Designing a Minibinder for Quinoa Glutathione Transferase

The target is a glutathione transferase from Chenopodium quinoa. Its site is largely helical, with aromatic and aliphatic side chains interspersed with charged ones.

Target sequence: MANIVVWMEVKAHRFDPIATKLIHELLFTDFFGKEIDNAFVEENEAQLAKVLDVYKARLAMSKYLACKYFTLADLDHMPALQYLMRTKVKQLIDERPHVSAWCKDGLTRLAWEKVWALQEKRLKWLN

The binder is a 63-residue minibinder with three helices.

Starting sequence: SIDDIVEKVAKILKEARENGEDPKEVKKKVQEITKDADYDTKDQIISKLVQLLFQEDYDEISS

A model of the two together, with the target as the first chain:
């Protein structure tokens, strides 16, 4: 219970700001006819890698972030991860096996797939 | 205003989703609406749009 709140706070304050900047720059900038700022991307990729190293350490000891079972603390990451896995940032996740397994587990869950089915056409427009 | 443009773009994307419109045509519509926006204004539009899309995803999770 307390661990769920802690990991939702980590998501909101550490993960989300970086993820949002990367999604903005890697998926949306070109869609609006604007050039990608590669230096900005590289800086935020380095910051995300540090956050993912914290996740890697936790997920080496637990299948899910907050508990031994899937919780809202894991599900809250899936919107951003669905977008990020469509970019070169996928590499940062895939090179961390426990993080990669956790990400794929969450993205294939029925609860997330229902939400994503409502939003799926969004990515066609960005590609 | 920036908020007006964000609302128009969000509406275009919602309608394109519902009607199954060609992604290339949707991109043209969005770029036409935003063609006179400078770099910083486009950046603000994108930021607000990303926030809106995430809010929609989180609202679905909560329901």
């Amino acid at each position: 219970m307390a661990n769920i709140v802690v990991w939702m706070e980590v998501k909101a304050h550490r993960f989300d700001p970086i993820a949002t900047k990367l999604i903005h720059e890697l998926l949306f900038t070109d869609f609006f006819g604007k050039e990608i700022d590669n230096a900005f991307v590289e800086e935020n990729e380095a910051q995300l890698a540090k956050v993912l190293d914290v996740y890697k350490a936790r997920l080496a000891m637990s299948k899910y972030l907050a508990c031994k079972y899937f919780t809202l603390a894991d599900l809250d990451h899936m919107p951003a991860l669905q977008y990020l896995m469509r970019t070169k940032v996928k590499q940062l996740i895939d090179e961390r096996p426990h993080v990669s397994a956790w990400c794929k587990d969450g993205l294939t869950r029925l609860a997330w797939e229902k939400v994503w089915a409502l939003q799926e056409k969004r990515l066609k427009w960005l590609n | 205003s920036i908020d007006d443009i964000v609302e128009k773009v969000a509406k275009i994307l919602k309608e394109a989703r519902e009607n199954g419109e060609d992604p290339k045509e949707v991109k043209k519509k969005v770029q036409e609406i935003t063609k006179d926006a400078d770099y910083d204004t486009k950046d603000q539009i994108i930021s607000k749009l990303v926030q809106l899309l995430f809010q929609e995803d989180y609202d679905e999770i909560s329901s």

In the starting model, the binder's first two helices lie against target F31, F32 and W125, while its third runs from target K34 past F28 to P79 and V115. All structures and binding outcomes here are computed, and none has been checked by experiment. Each step alters the best design so far, and its substitutions are carried forward only if they improve on it.

Step 1. K27Y, Y39Q and V50N are made together. Binder K27 forms a salt bridge with target D30 and rests on F31, while Y39 touches target K34 and V50 touches target F28. What the trio produces is weaker predicted binding, so the starting design stands. The variant cannot be placed reliably on the target. Losing a charge pair or a nonpolar contact could be responsible, but the effects cannot be separated.

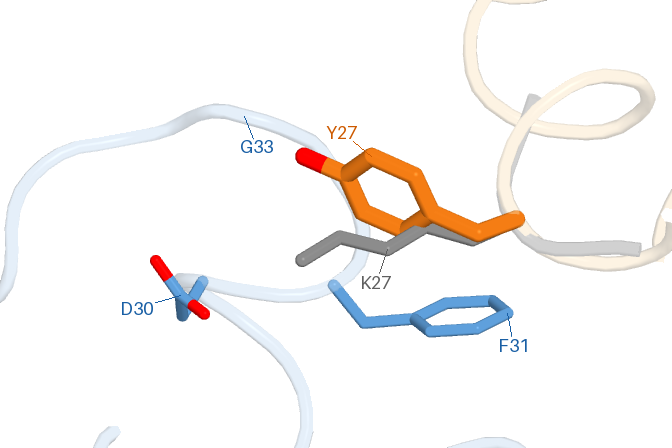
K27Y near target D30, F31 and G33, overlaid on the earlier pose, with the old side chain gray, the new one orange and target residues blue. Only one of the repeated predictions is pictured each time, with dashes for its possible hydrogen bonds; the text goes by what most predictions agree on, which may be fewer bonds.

Step 2. D57Y replaces an aspartate in the third helix that touches target P79 and pairs with R122. The prediction is a better binder, and Y57 is kept. The tyrosine lies against target P79, Y83, W112, W116 and Q119 and hydrogen-bonds to Y83. Filling this aromatic pocket apparently outweighs the lost salt bridge.

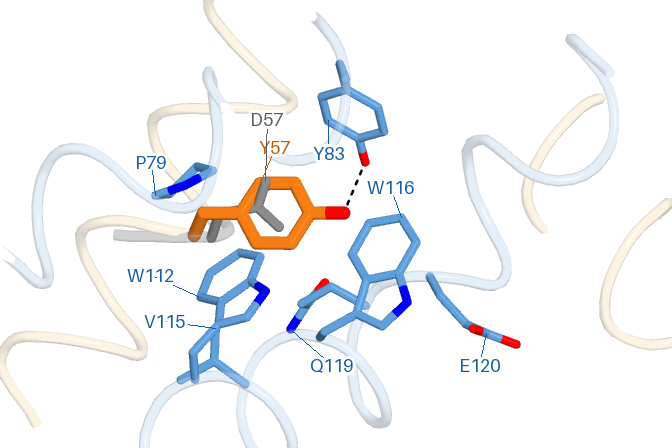
D57Y among target P79, Y83, W112, W116 and Q119.

Step 3. A16G removes the methyl group from a first-helix alanine that has no consistent target contact. Once it is made, the binder is expected to grip far more loosely than the best design so far, and the variant is set aside. No dependable pose emerges, and contacts do not explain the loss. Glycine can destabilize a helix, which may matter in this version of the binder.

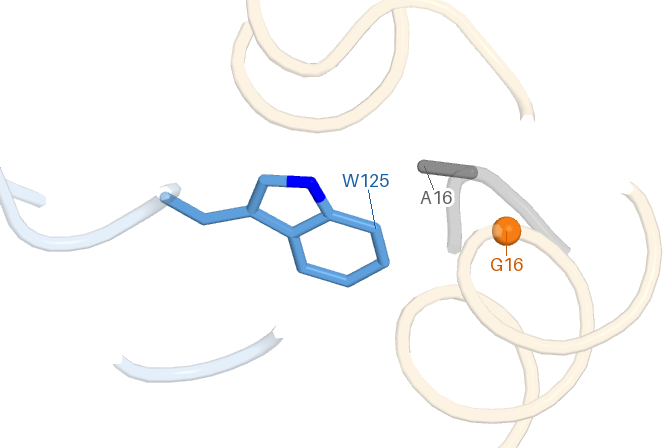
A16G beside target W125.

Step 4. K27E reverses the charge of the lysine that pairs with target D30 and leans on F31. The substitution yields much weaker predicted binding, and K27 stays. The model settles on no clear arrangement, but a glutamate would plausibly repel D30. A need for positive charge here would also fit step 1.

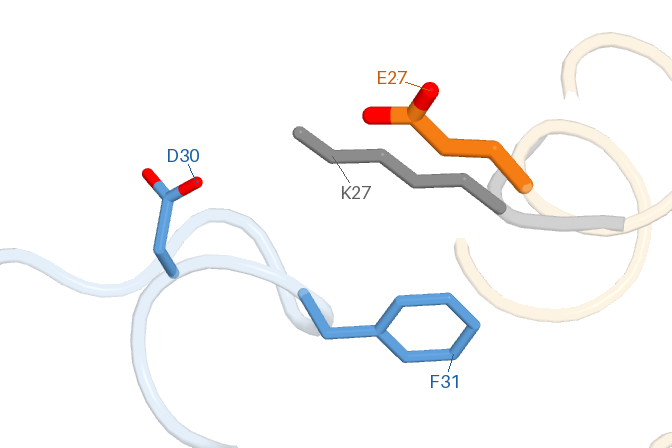
K27E overlaid on the earlier pose, with target D30 and F31.

Step 5. R17L replaces a first-helix arginine that now forms a salt bridge with target E120. The result is modeled as a far worse binder and is dropped. Leucine touches target K121 but cannot pair with a charge. Arginine's long reach and polar tip seem better suited to this charged stretch.

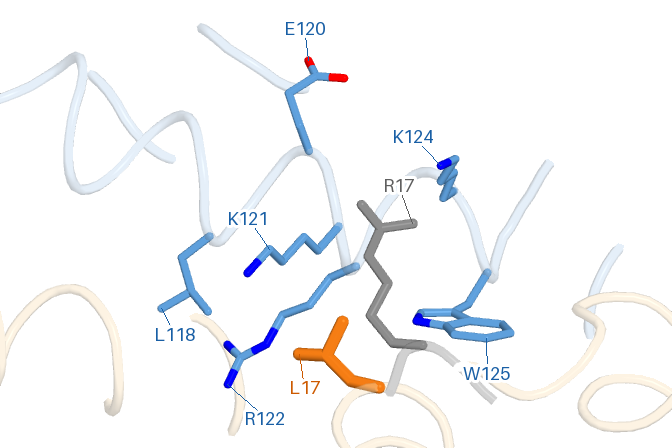
R17L near target E120, K121, R122 and W125.

Step 6. I46S changes a third-helix isoleucine nestled against target H24, F28 and F32. With serine in place, the computed grip is far looser, so I46 remains. The variant's position on the target is uncertain. A small hydroxyl-bearing side chain probably cannot replace the nonpolar bulk that isoleucine offers these rings.

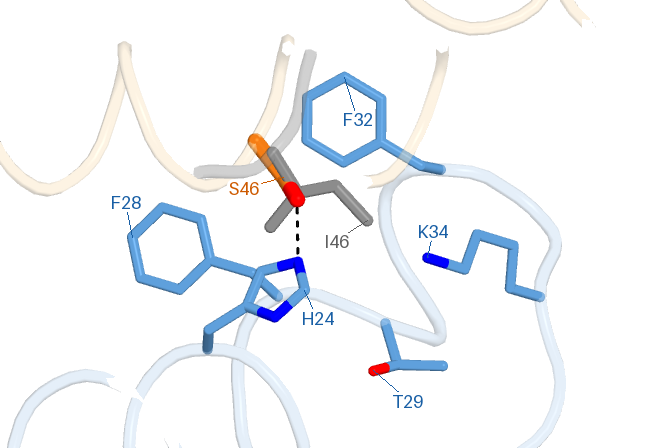
I46S facing target H24, F28 and F32.

Step 7. Q31F, L49M and L53H come together. Binder Q31 hydrogen-bonds to the backbone of target F31 and touches F32, while L49 meets target F32 and L53 meets target F28. What they produce is much weaker predicted binding, and none is kept. There is no trustworthy pose to inspect. Phenylalanine cannot make glutamine's hydrogen bond, and histidine is more polar than leucine, but no single cause is isolated.

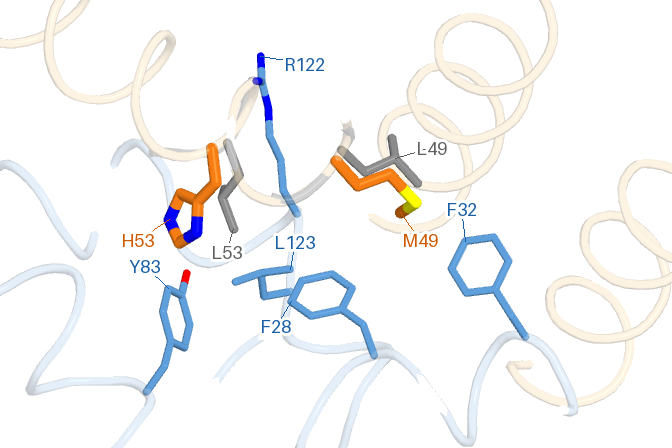
L53H and L49M overlaid on the earlier pose, near target F28, F32, Y83 and R122.

Step 8. A16G, D43Q and F54L are combined. Binder A16 has no lasting contact. D43 hydrogen-bonds to target H24 and pairs with K34, but sits near the like charge of E25. Binder F54 lies against target I23, P79, A80 and Y83. The prediction is a far better binder, and all three substitutions are carried forward.

The binder shifts on the target. Q43 keeps the bond to target H24 and also touches T20 and K21, L54 meets target D76 and P79, and G16 grazes target W125. Binder R17 leaves target E120 for R122, and L53 now occupies the aromatic pocket described in step 2. Relief of charge repulsion and a smaller residue at position 54 may permit this reseating. The credit belongs to the set, and since A16G alone does badly in step 3, the glycine may merely be tolerated here.

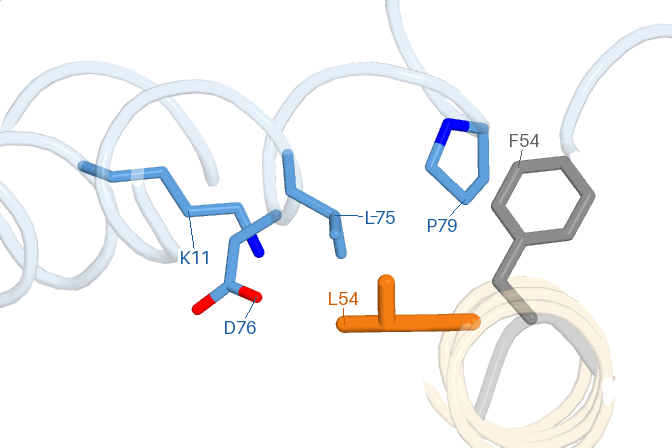
F54L near target K11, L75, D76 and P79, with the earlier binder overlaid on the variant's pose.

Step 9. L53A shortens the leucine now surrounded by target P79, Y83, W112, V115, W116 and Q119. Once it is made, the binder is expected to hold far more loosely, so L53 is retained. Alanine reaches only target P79 and Q119. It probably leaves the pocket underfilled, and new contacts elsewhere, such as binder L49 with target F28, do not compensate.

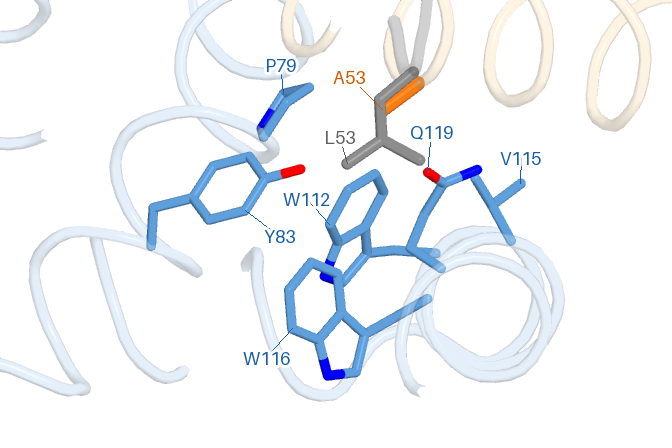
L53A among target P79, Y83, W112, V115, W116 and Q119.

Step 10. P23F replaces a proline early in the second helix that rests on target W125 and L126. The effect is much weaker modeled binding, and proline stays. Phenylalanine touches only W125, while binder R17 and V26 both lose contact with that tryptophan. The larger residue may disturb the close fit around it.

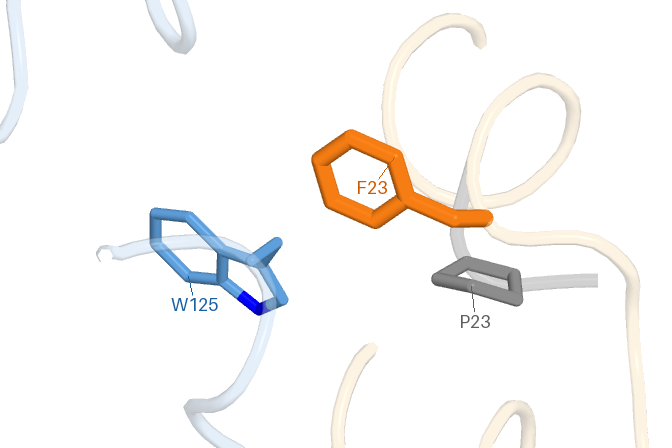
P23F beside target W125, with the earlier binder overlaid on the variant's pose.

Step 11. R17K exchanges one positive residue for another, where arginine lies against target W125 and the like-charged R122. This is predicted to be a worse binder and is not adopted. Lysine keeps W125 but loses R122, and binder K27 gains a hydrogen bond to the backbone of target L126. Taken with step 5, this suggests that arginine's flat guanidinium group contributes something beyond charge.

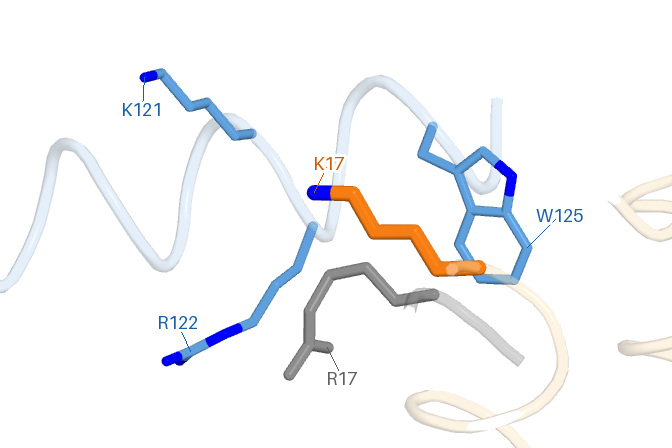
R17K near target K121, R122 and W125, with the earlier binder overlaid on the variant's pose.

Step 12. L53Q, L54P and E56D alter the third helix. Binder L53 fills the aromatic pocket, L54 touches target D76 and P79, and E56 pairs with target R122. With these made, the expected grip is far looser than that of the best design so far, and all are discarded. In a shifted pose, Q53 hydrogen-bonds to target K11, P54 meets target L75, D76 and P79, and D56 has no stable partner. Withdrawal from the pocket, a proline within a helix and the lost salt bridge could each contribute.

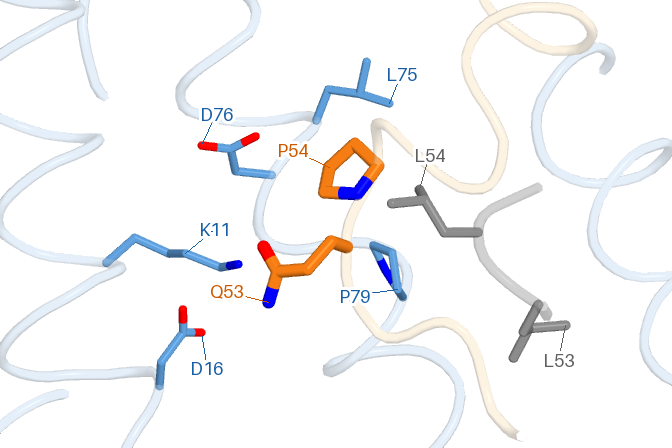
L53Q and L54P near target K11, L75, D76 and P79, with the earlier binder overlaid on the variant's pose.

Step 13. S47Q, L53M and E56F are tried together. Binder S47 only brushes target T20, L53 sits in the pocket, and E56 has its salt bridge to target R122. What results is much weaker predicted binding, and the set is dropped. The model offers no reliable placement. Added bulk or the missing negative charge may be at fault, but neither is tested alone.

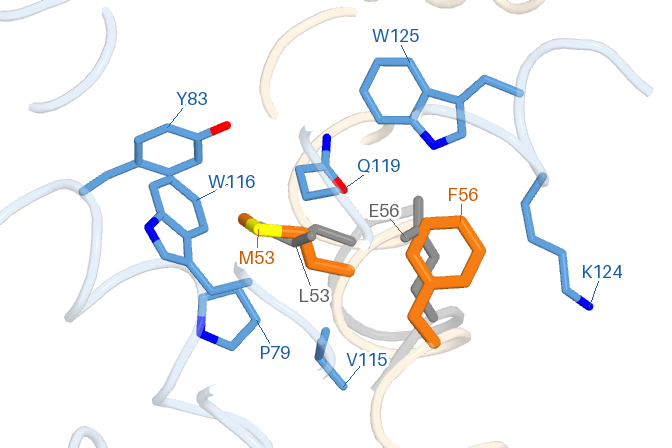
L53M and E56F with target P79, Y83, W116, Q119 and W125.

Step 14. Y39S removes a ring near the start of the third helix that now lies against target H24 and F40. The model indicates a better binder, and S39 is kept. Serine hydrogen-bonds to target K34, although binder Q43 loses target T20 and K21, and binder I46 also loses T20. A small polar side chain may suit this spot beside a target loop better than a bulky ring does.

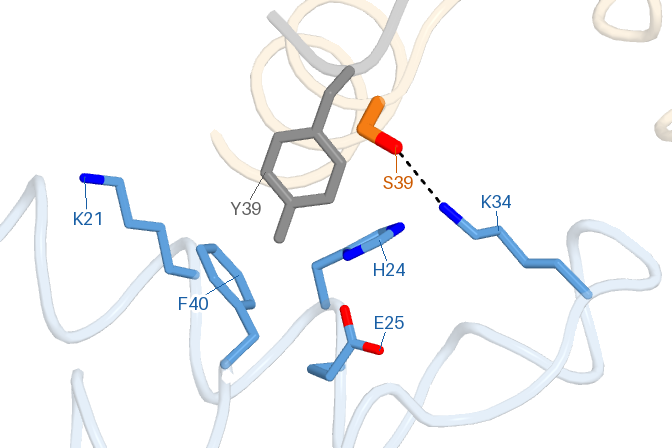
Y39S near target H24, K34 and F40.

Step 15. V26P, L53M and I61L are introduced. Binder V26 touches target W125, L53 occupies the pocket, and I61 skims target L75 and A111. Once they are made, the binder is predicted to grip far more loosely, and none is retained. P26 still meets target W125, L61 rests on target A111, and M53 keeps the pocket contacts except V115. These modest differences explain little. Proline may strain the second helix, and nearby contacts with target W125 and L126 do rearrange, but methionine could also share the blame.

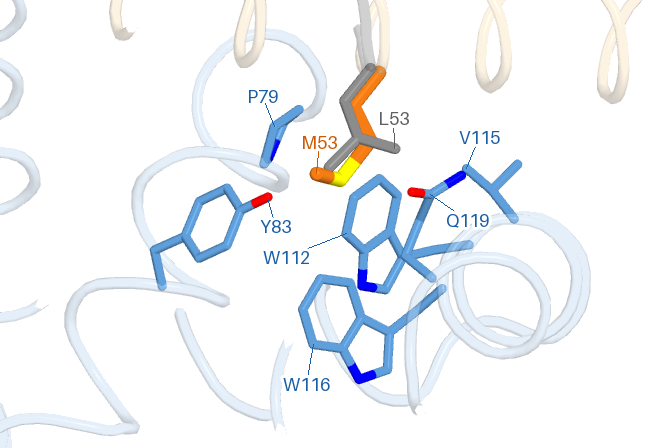
L53M among target P79, Y83, W112, V115, W116 and Q119.

Step 16. P23I puts a branched side chain in place of the proline that touches target W125 and L126. It produces much weaker computed binding, and P23 stays. Isoleucine reaches target F31 and W125 but not L126, which binder L13 and K27 also lose. Together with step 10, this suggests that proline's compact, rigid shape matters more than added nonpolar surface.

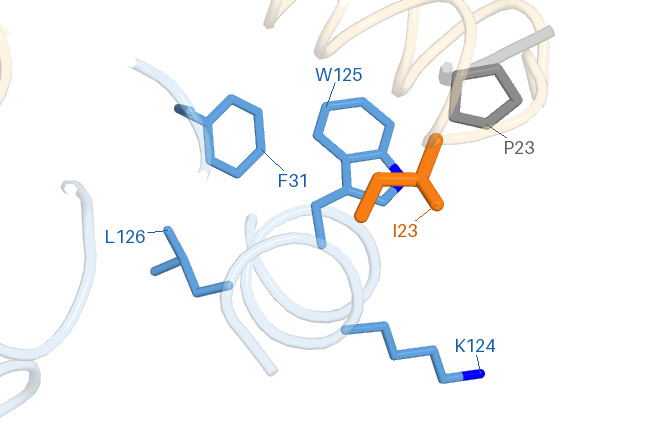
P23I near target F31, W125 and L126.

The best design overall is the one from step 14. It carries A16G, Y39S, D43Q, F54L and D57Y, has a confidently modeled interface, and is predicted to bind far better than the starting design.

Final sequence: SIDDIVEKVAKILKEGRENGEDPKEVKKKVQEITKDADSDTKQQIISKLVQLLLQEYYDEISS

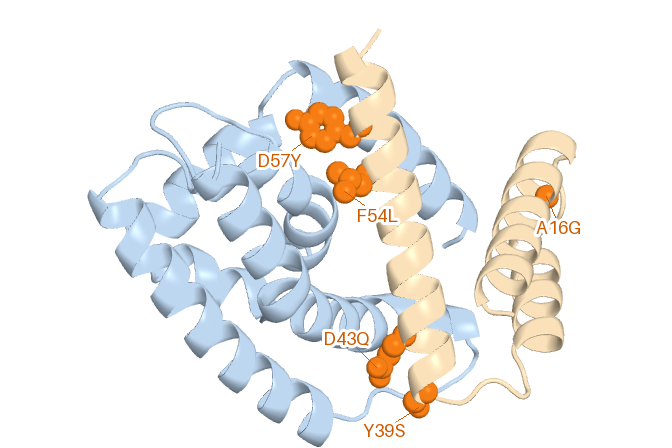
The whole final complex, with the target pale blue, the binder pale orange and the side chains that differ from the start shown as orange spheres.

The predictions favor a binder whose third helix presents well-fitted nonpolar side chains to two patches. Binder I46 lies against target I23, H24, F28 and F32, and L53 fills the pocket lined by target P79, Y83, W112 and W116. Next to it, an aromatic residue at binder position 57 covers target L75, M78, A111, W112 and V115. Around target W125, the preference is for particular shapes, namely proline at binder position 23 and arginine at 17.

Among polar contacts, the models favor a positive residue at binder position 27 opposite target D30 and a small hydrogen-bonding one at 39 beside target K34. The best design also keeps E56 paired with target R122, though that pair is never tested alone, and Q43 and L54 are supported only as a set with G16. The predictions argue against small or polar residues at 46 and 53, negative charge at 27 and extra bulk at 23, and more tentatively against new prolines within the helices.